The target was the Clostridium UPF0342 protein CTC_01059, represented by this sequence: MNLYDKAHELARVLKDCPEVVELRNTSVKMKENEDNLKMLKDFRQLQYEAYYEQLNNEKISEETETKLNKLGSIIAMNKTVSNYLEAESRFAVIWEDLIKILNEAVDVDLSFESKK

The starting design was an 82-residue minibinder: SPARPLRRLFRRLALSENSSDDDDLPPGPVVQVLAELFVEYFADRRAAAGEPPLTDDEIDRLAIRFIRLLRRTRRRAVAARQ

Folding the sequences together gives this model.
Amino acid sequence: MNLYDKAHELARVLKDCPEVVELRNTSVKMKENEDNLKMLKDFRQLQYEAYYEQLNNEKISEETETKLNKLGSIIAMNKTVSNYLEAESRFAVIWEDLIKILNEAVDVDLSFESKK
Amino acid sequence: SPARPLRRLFRRLALSENSSDDDDLPPGPVVQVLAELFVEYFADRRAAAGEPPLTDDEIDRLAIRFIRLLRRTRRRAVAARQ
Repeated sequence: MNLYDKAHELARVLKDCPEVVELRNTSVKMKENEDNLKMLKDFRQLQYEAYYEQLNNEKISEETETKLNKLGSIIAMNKTVSNYLEAESRFAVIWEDLIKILNEAVDVDLSFESKK
Repeated sequence: SPARPLRRLFRRLALSENSSDDDDLPPGPVVQVLAELFVEYFADRRAAAGEPPLTDDEIDRLAIRFIRLLRRTRRRAVAARQ
């Protein structure tokens, strides 16, 4: 059995699967309008502030939570941005599932590091 | 810039024996970009507060913690849709 033949078969399936098709289509649409790109950037900044607060204070502030809720409501009404964010999340899950399958098959520690 | 320590971290995670534990999987390309941006955000916030710069080890631990939080948030969102 040729390993690379199977890898190319996987790549063909992946190229046309709904998660990748939707990621490709939504990313193209996002690039058409700078206002949508700015909205995505603003949303990511608020998410990062929330993660910062959670990691430092174990709690997200009311101010950050309020801003996330307000921008989240605006994004929910913007199909271009909300469709991209959903596609990004679904793709990330698929990719990590594939890596998990491959990682379990290889099952070798090449870092040579002590247990962590 | 945290890019060099993070590239080293992600290569190390990809080479590690592990793990059926979802929290320990090496991140994919989307998550890697998000982690780099988050670590940059975190460093900027520390600098604005007068805190010392992050060491490479602190960057690694921060990125791992962020990736775990992101994955848990994603799992909760998927569960809520069912």

The site was largely helical. Binder helices 2 and 3 met an aromatic and hydrophobic patch formed by target Y48, Y51, Y52 and L55. The start of helix 2 and the preceding loop lay against a second stretch, including target F91, W95, E96 and K100, while helix 1 reached target L110 and E113.

All structures, and all judgments of stronger, weaker or unchanged binding, were computed rather than measured. Each mutant was built on and compared with the baseline, the best design up to that point.

N18H, in binder helix 1, left predicted affinity about the same. The asparagine had only grazed target N103, whereas histidine rested against it. The fuller contact brought no evident benefit, and the starting design remained the baseline.

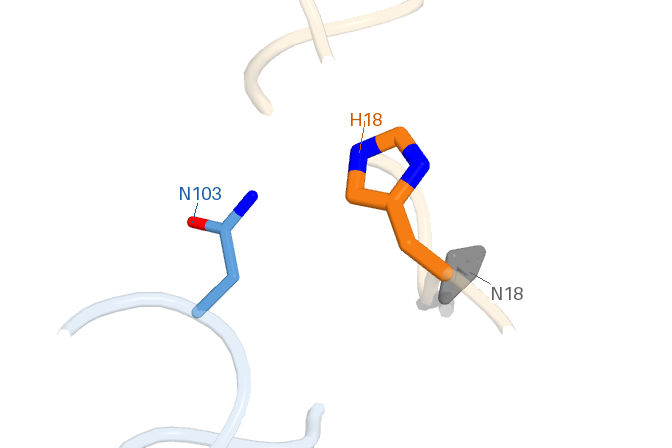
N18H beside target N103, with the old side chain in gray, the new one in orange and the target residue in blue. These views use one predicted model apiece and draw its polar contacts as dashes; the text goes by what most predictions agree on, which may be fewer bonds.

F66D, in helix 3, was predicted to impair binding severely. The phenylalanine had nestled against target Y48 and Y51, and the mutant could not be placed reliably on the target. Trading an aromatic ring for a small charged group probably removed packing and made burial costly. F66 was retained.

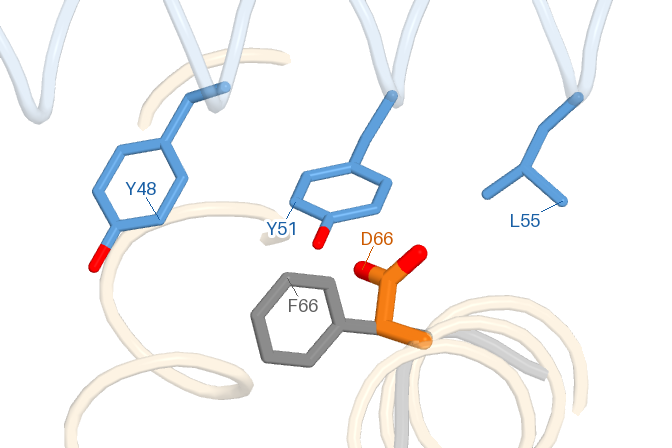
F66D laid onto the earlier design's pose, with target Y48, Y51 and L55.

With L37G, in helix 2, predicted affinity increased greatly. Leucine had leaned on target Y48, which glycine hardly reached, but binder N18, V30 and L70 gained contacts with target N103, A92 and Y51, respectively. Removing the side chain may have let the binder settle more closely, outweighing glycine's usual cost in a helix. This mutant became the baseline.

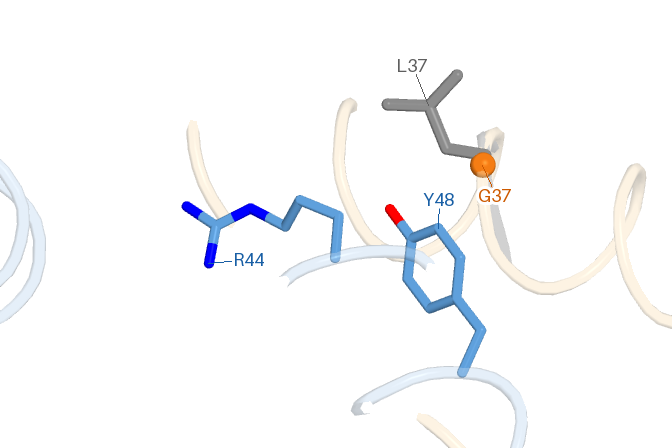
L37G with target R44 and Y48.

F42V, further along helix 2, came out ahead in the prediction and was carried forward. Both side chains contacted target Y52. Binder Y41 now reached that ring too, and binder P29 met target F91, although the polar links from binder Y41 and R45 to target E49 disappeared, as did binder R12's packing against target E113. The smaller valine may have eased crowding around Y52.

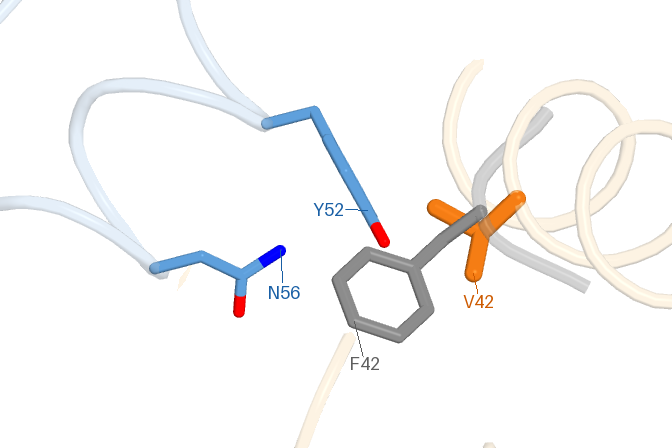
F42V with target Y52 and N56.

N18H+R74E made little difference to predicted binding and was not kept. Histidine again lay against target N103. In helix 3, the charge reversal exchanged a salt bridge to target E96 for a hydrogen bond to target S89, while binder R12 recovered its contact with target E113. The gains may have offset the lost bridge, or none of these interactions mattered much.

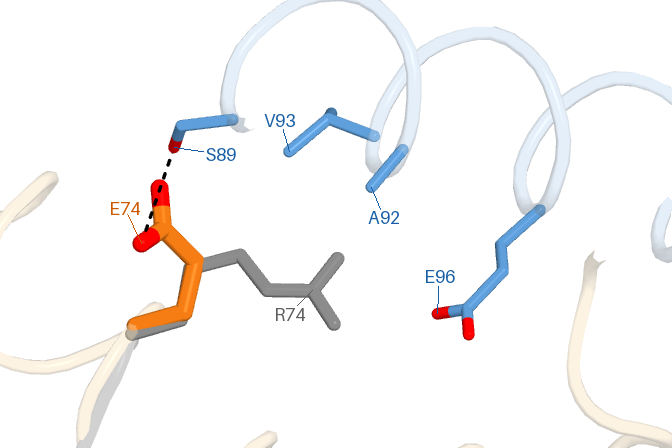
R74E with target S89, A92, V93 and E96.

L62F, in helix 3, finished level with the baseline in the prediction. Leucine had just brushed target L55, while phenylalanine reached target Y52. Binder Y41 left Y52 and met target Q45, and binder Y41 and R45 regained their polar links to target E49. This looked like a redistribution of contacts without net gain, and L62 stayed.

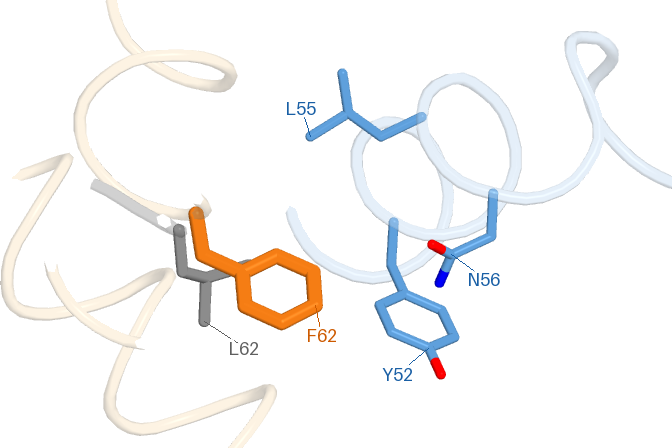
L62F with target Y52, L55 and N56.

Predicted affinity was essentially unchanged by Y41H, in helix 2. Histidine preserved the tyrosine's packing against target Y48 and E49, gave up target Y52, and hydrogen-bonded to target Q45 and E49. Binder R45 again paired with E49, while binder P29 lost target F91. A smaller polar ring seemed acceptable between aromatic and polar neighbours, but it was not adopted.

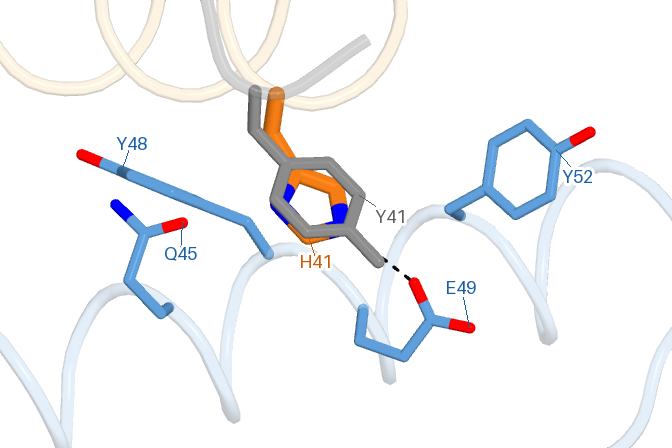
Y41H with target Q45, Y48, E49 and Y52.

V42F+F66L was predicted to destabilize the complex strongly and was discarded. The restored F42 still touched target Y52, but L66 kept only target Y51 and no longer reached target Y48. Binder L34 also lost its backbone hydrogen bond to Y48, and binder Y41 left Y52, though the polar links to target E49 returned. Renewed crowding at position 42, thinner packing at 66, or both could have been responsible.

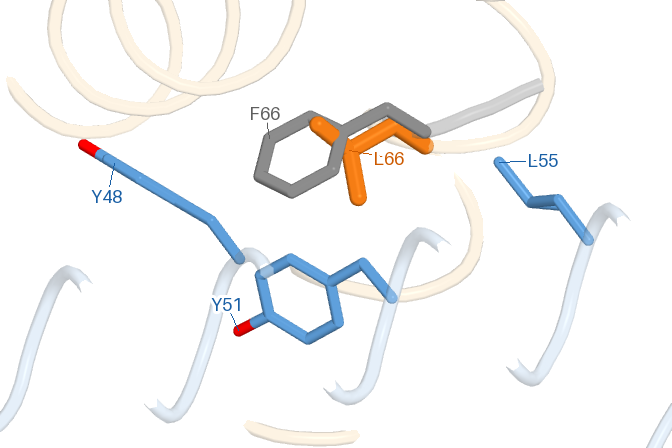
F66L with target Y48, Y51 and L55.

F66L+R74K had no clear effect on predicted binding, so the baseline stood. Target Y48 again lost its contact with binder position 66 and its hydrogen bond to binder L34, and binder E17 parted from target D109. Lysine maintained the salt bridge to target E96 and added contact with target V93. Leucine was therefore tolerable at 66 in this setting, suggesting that F42 had contributed to the previous mutant's decline, although compensation by K74 could not be excluded.

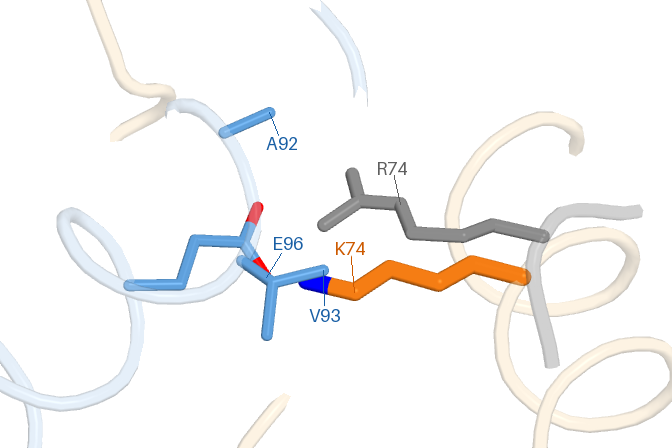
R74K with target A92, V93 and E96.

L15R+L62Y came out neither ahead nor behind in the prediction and was set aside. In helix 1, L15 had shared a backbone hydrogen bond with target L110, but arginine found no lasting partner, and binder E17 lost target D109. At position 62, tyrosine replaced a glancing contact with target L55 by packing against target Y52 and hydrogen-bonding to target N56. Losses in one region may have balanced gains in the other.

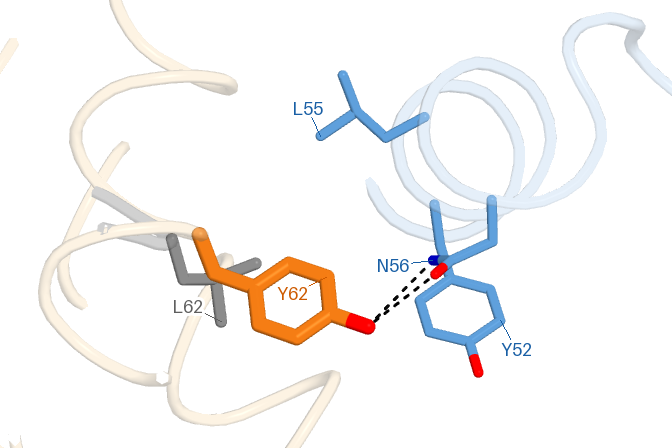
L62Y with target Y52, L55 and N56.

R74H roughly preserved predicted affinity. Histidine gave up the salt bridge to target E96 and sat against target S89 and A92. Elsewhere in helix 3, T73 hydrogen-bonded to target Y51 and V78 met target S89 and R90, while binder L69 and L70 lost target Q54 and Y51, respectively. The bridge thus appeared replaceable, though the baseline kept its arginine.

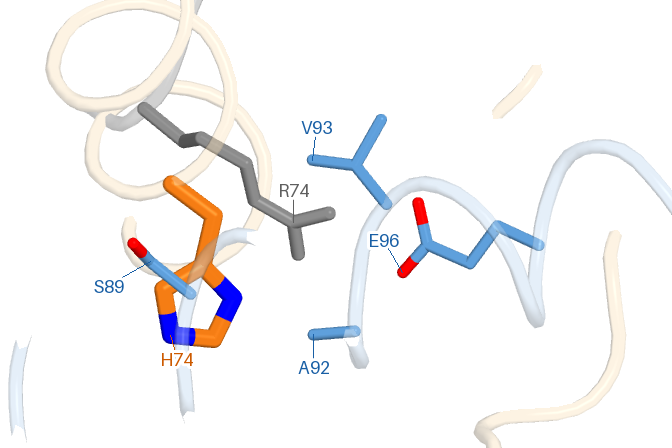
R74H with target S89, A92, V93 and E96.

With P29L+V30R, at the start of helix 2, predicted affinity decreased sharply. Proline had lain against target F91 and W95, and valine against target E88, F91 and A92. Leucine instead touched target E96, arginine made no consistent contact, and binder P26 and E17 lost target I99 and D109, respectively. A long charged side chain probably suited this largely nonpolar spot poorly, but losing proline may also have reshaped the helix start. Neither mutation was kept.

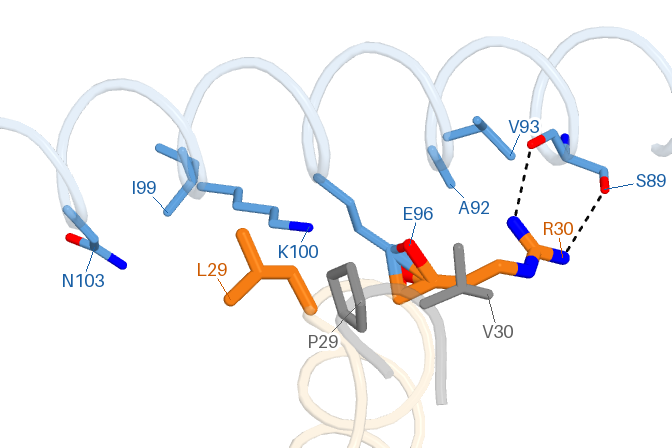
P29L+V30R, with the old binder laid onto the new pose, near target residues including A92, E96 and I99.

P29V left predicted binding much as it was, and the baseline did not change. Valine only skimmed target F91 and W95, where proline had packed, while the backbone of binder G28 gained a hydrogen bond to target E96. Proline itself thus seemed dispensable. This cast more suspicion on V30R in the preceding pair, without clearing the larger leucine at 29.

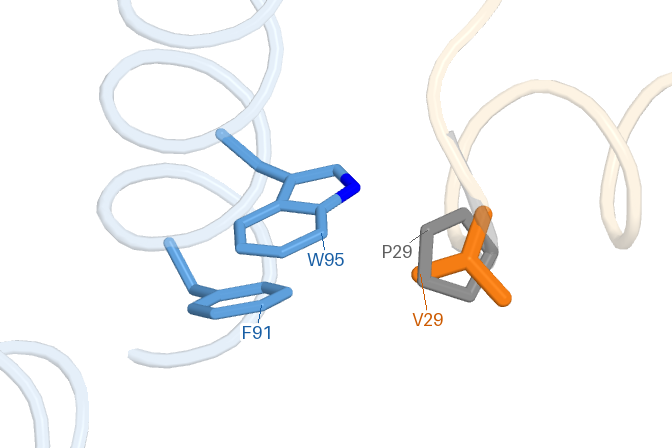
P29V with target F91 and W95.

D22K, in the loop before helix 2, was about neutral in the prediction and was not carried forward. Aspartate had formed a salt bridge with target K100, whereas lysine held no persistent contact. The bridge may have contributed little, as is common when water competes for charged groups.

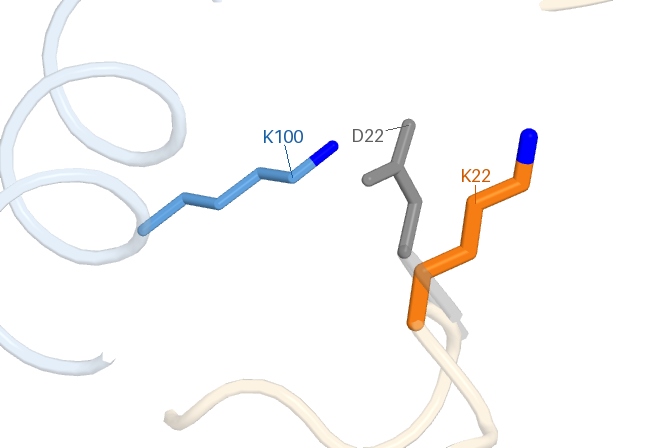
D22K with target K100.

E17G+V31D was predicted to improve binding and became the baseline. In helix 1, glycine removed a negative charge close to target D109, leaving only faint contact with target V108, D109 and L110. In helix 2, however, aspartate placed a negative charge near target E96, which valine had scarcely touched. Binder L25 and R74 gained packing against target E96 and A92, respectively, and binder R75 formed a salt bridge with E96, while binder P29 lost target F91. Relief of repulsion at D109 was a plausible contributor, but the mutations were not separated, and D31's own contacts did not explain a gain.

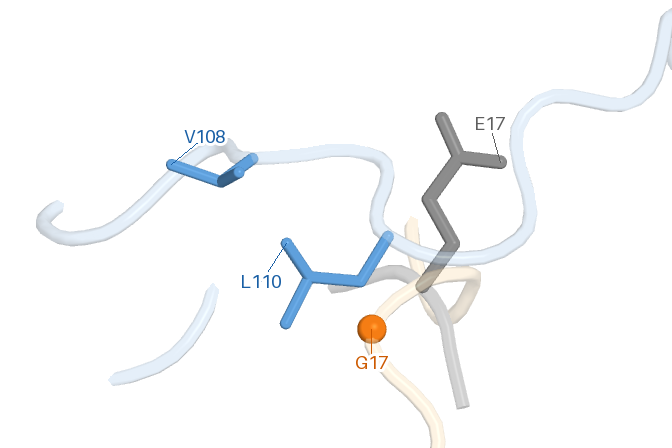
E17G, with the old binder laid onto the new pose, beside target V108 and L110.

T73D+R81F, both in helix 3, was predicted to stabilize the complex and was adopted. Threonine had hardly reached target Y51, whereas aspartate lay against it and formed a hydrogen bond, although binder L70 lost that tyrosine. Phenylalanine kept the arginine's contact with target E86 and added target R90. A carboxylate can accept a hydrogen bond from tyrosine, and an aromatic ring can lie along an arginine, so either mutation or both may have helped.

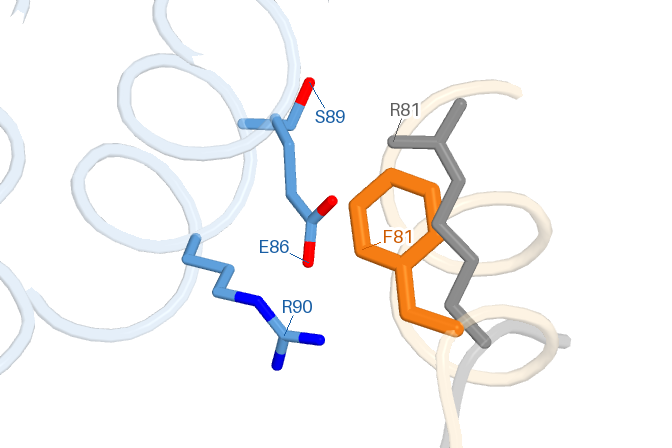
R81F with target E86, S89 and R90.

The best design overall carried E17G+V31D+L37G+F42V+T73D+R81F and came out far ahead of the start in the prediction, with a confidently modelled interface. Its sequence was: SPARPLRRLFRRLALSGNSSDDDDLPPGPVDQVLAEGFVEYVADRRAAAGEPPLTDDEIDRLAIRFIRLLRRDRRRAVAAFQ

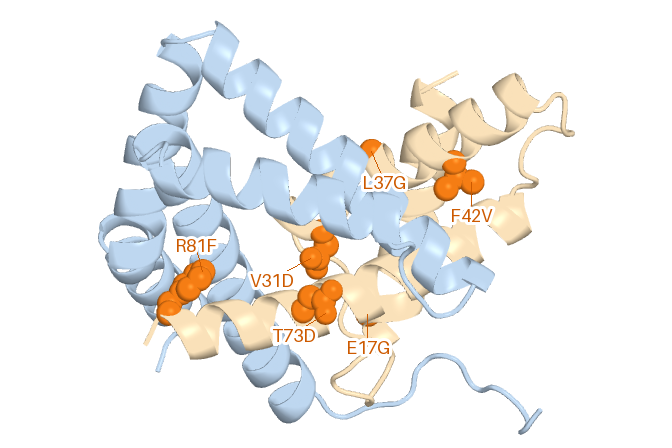
The whole final complex, with the target in pale blue, the binder in pale orange and the side chains that differ from the start as orange spheres.

Taken together, the predictions favored a binder that covered target Y48, Y51, Y52 and L55 with aromatic and hydrophobic side chains at positions 38, 41, 66 and 69, while keeping positions 37 and 42 small. The clearest individual gains came from glycine at 37 and valine at 42. Histidine was tolerated at 41, as was leucine at 66 alongside V42 and K74; the roles of F38 and L69 rested on contacts alone.

On the second stretch, the predictions favored compact nonpolar binder residues at 29 and 30, facing target F91, A92 and W95. Binder arginines at 71, 74 and 75 complemented target E96, although the charge at 74 was replaceable. Binder G17 with D31, and D73 with F81, were favored as pairs. The changes to avoid were aspartate at 66, restored bulk at 37 or 42, and leucine at 29 combined with arginine at 30. Extra contacts from binder positions 18 and 62 offered no clear predicted advantage, suggesting that a close, uncrowded fit mattered more than simply touching more of the target.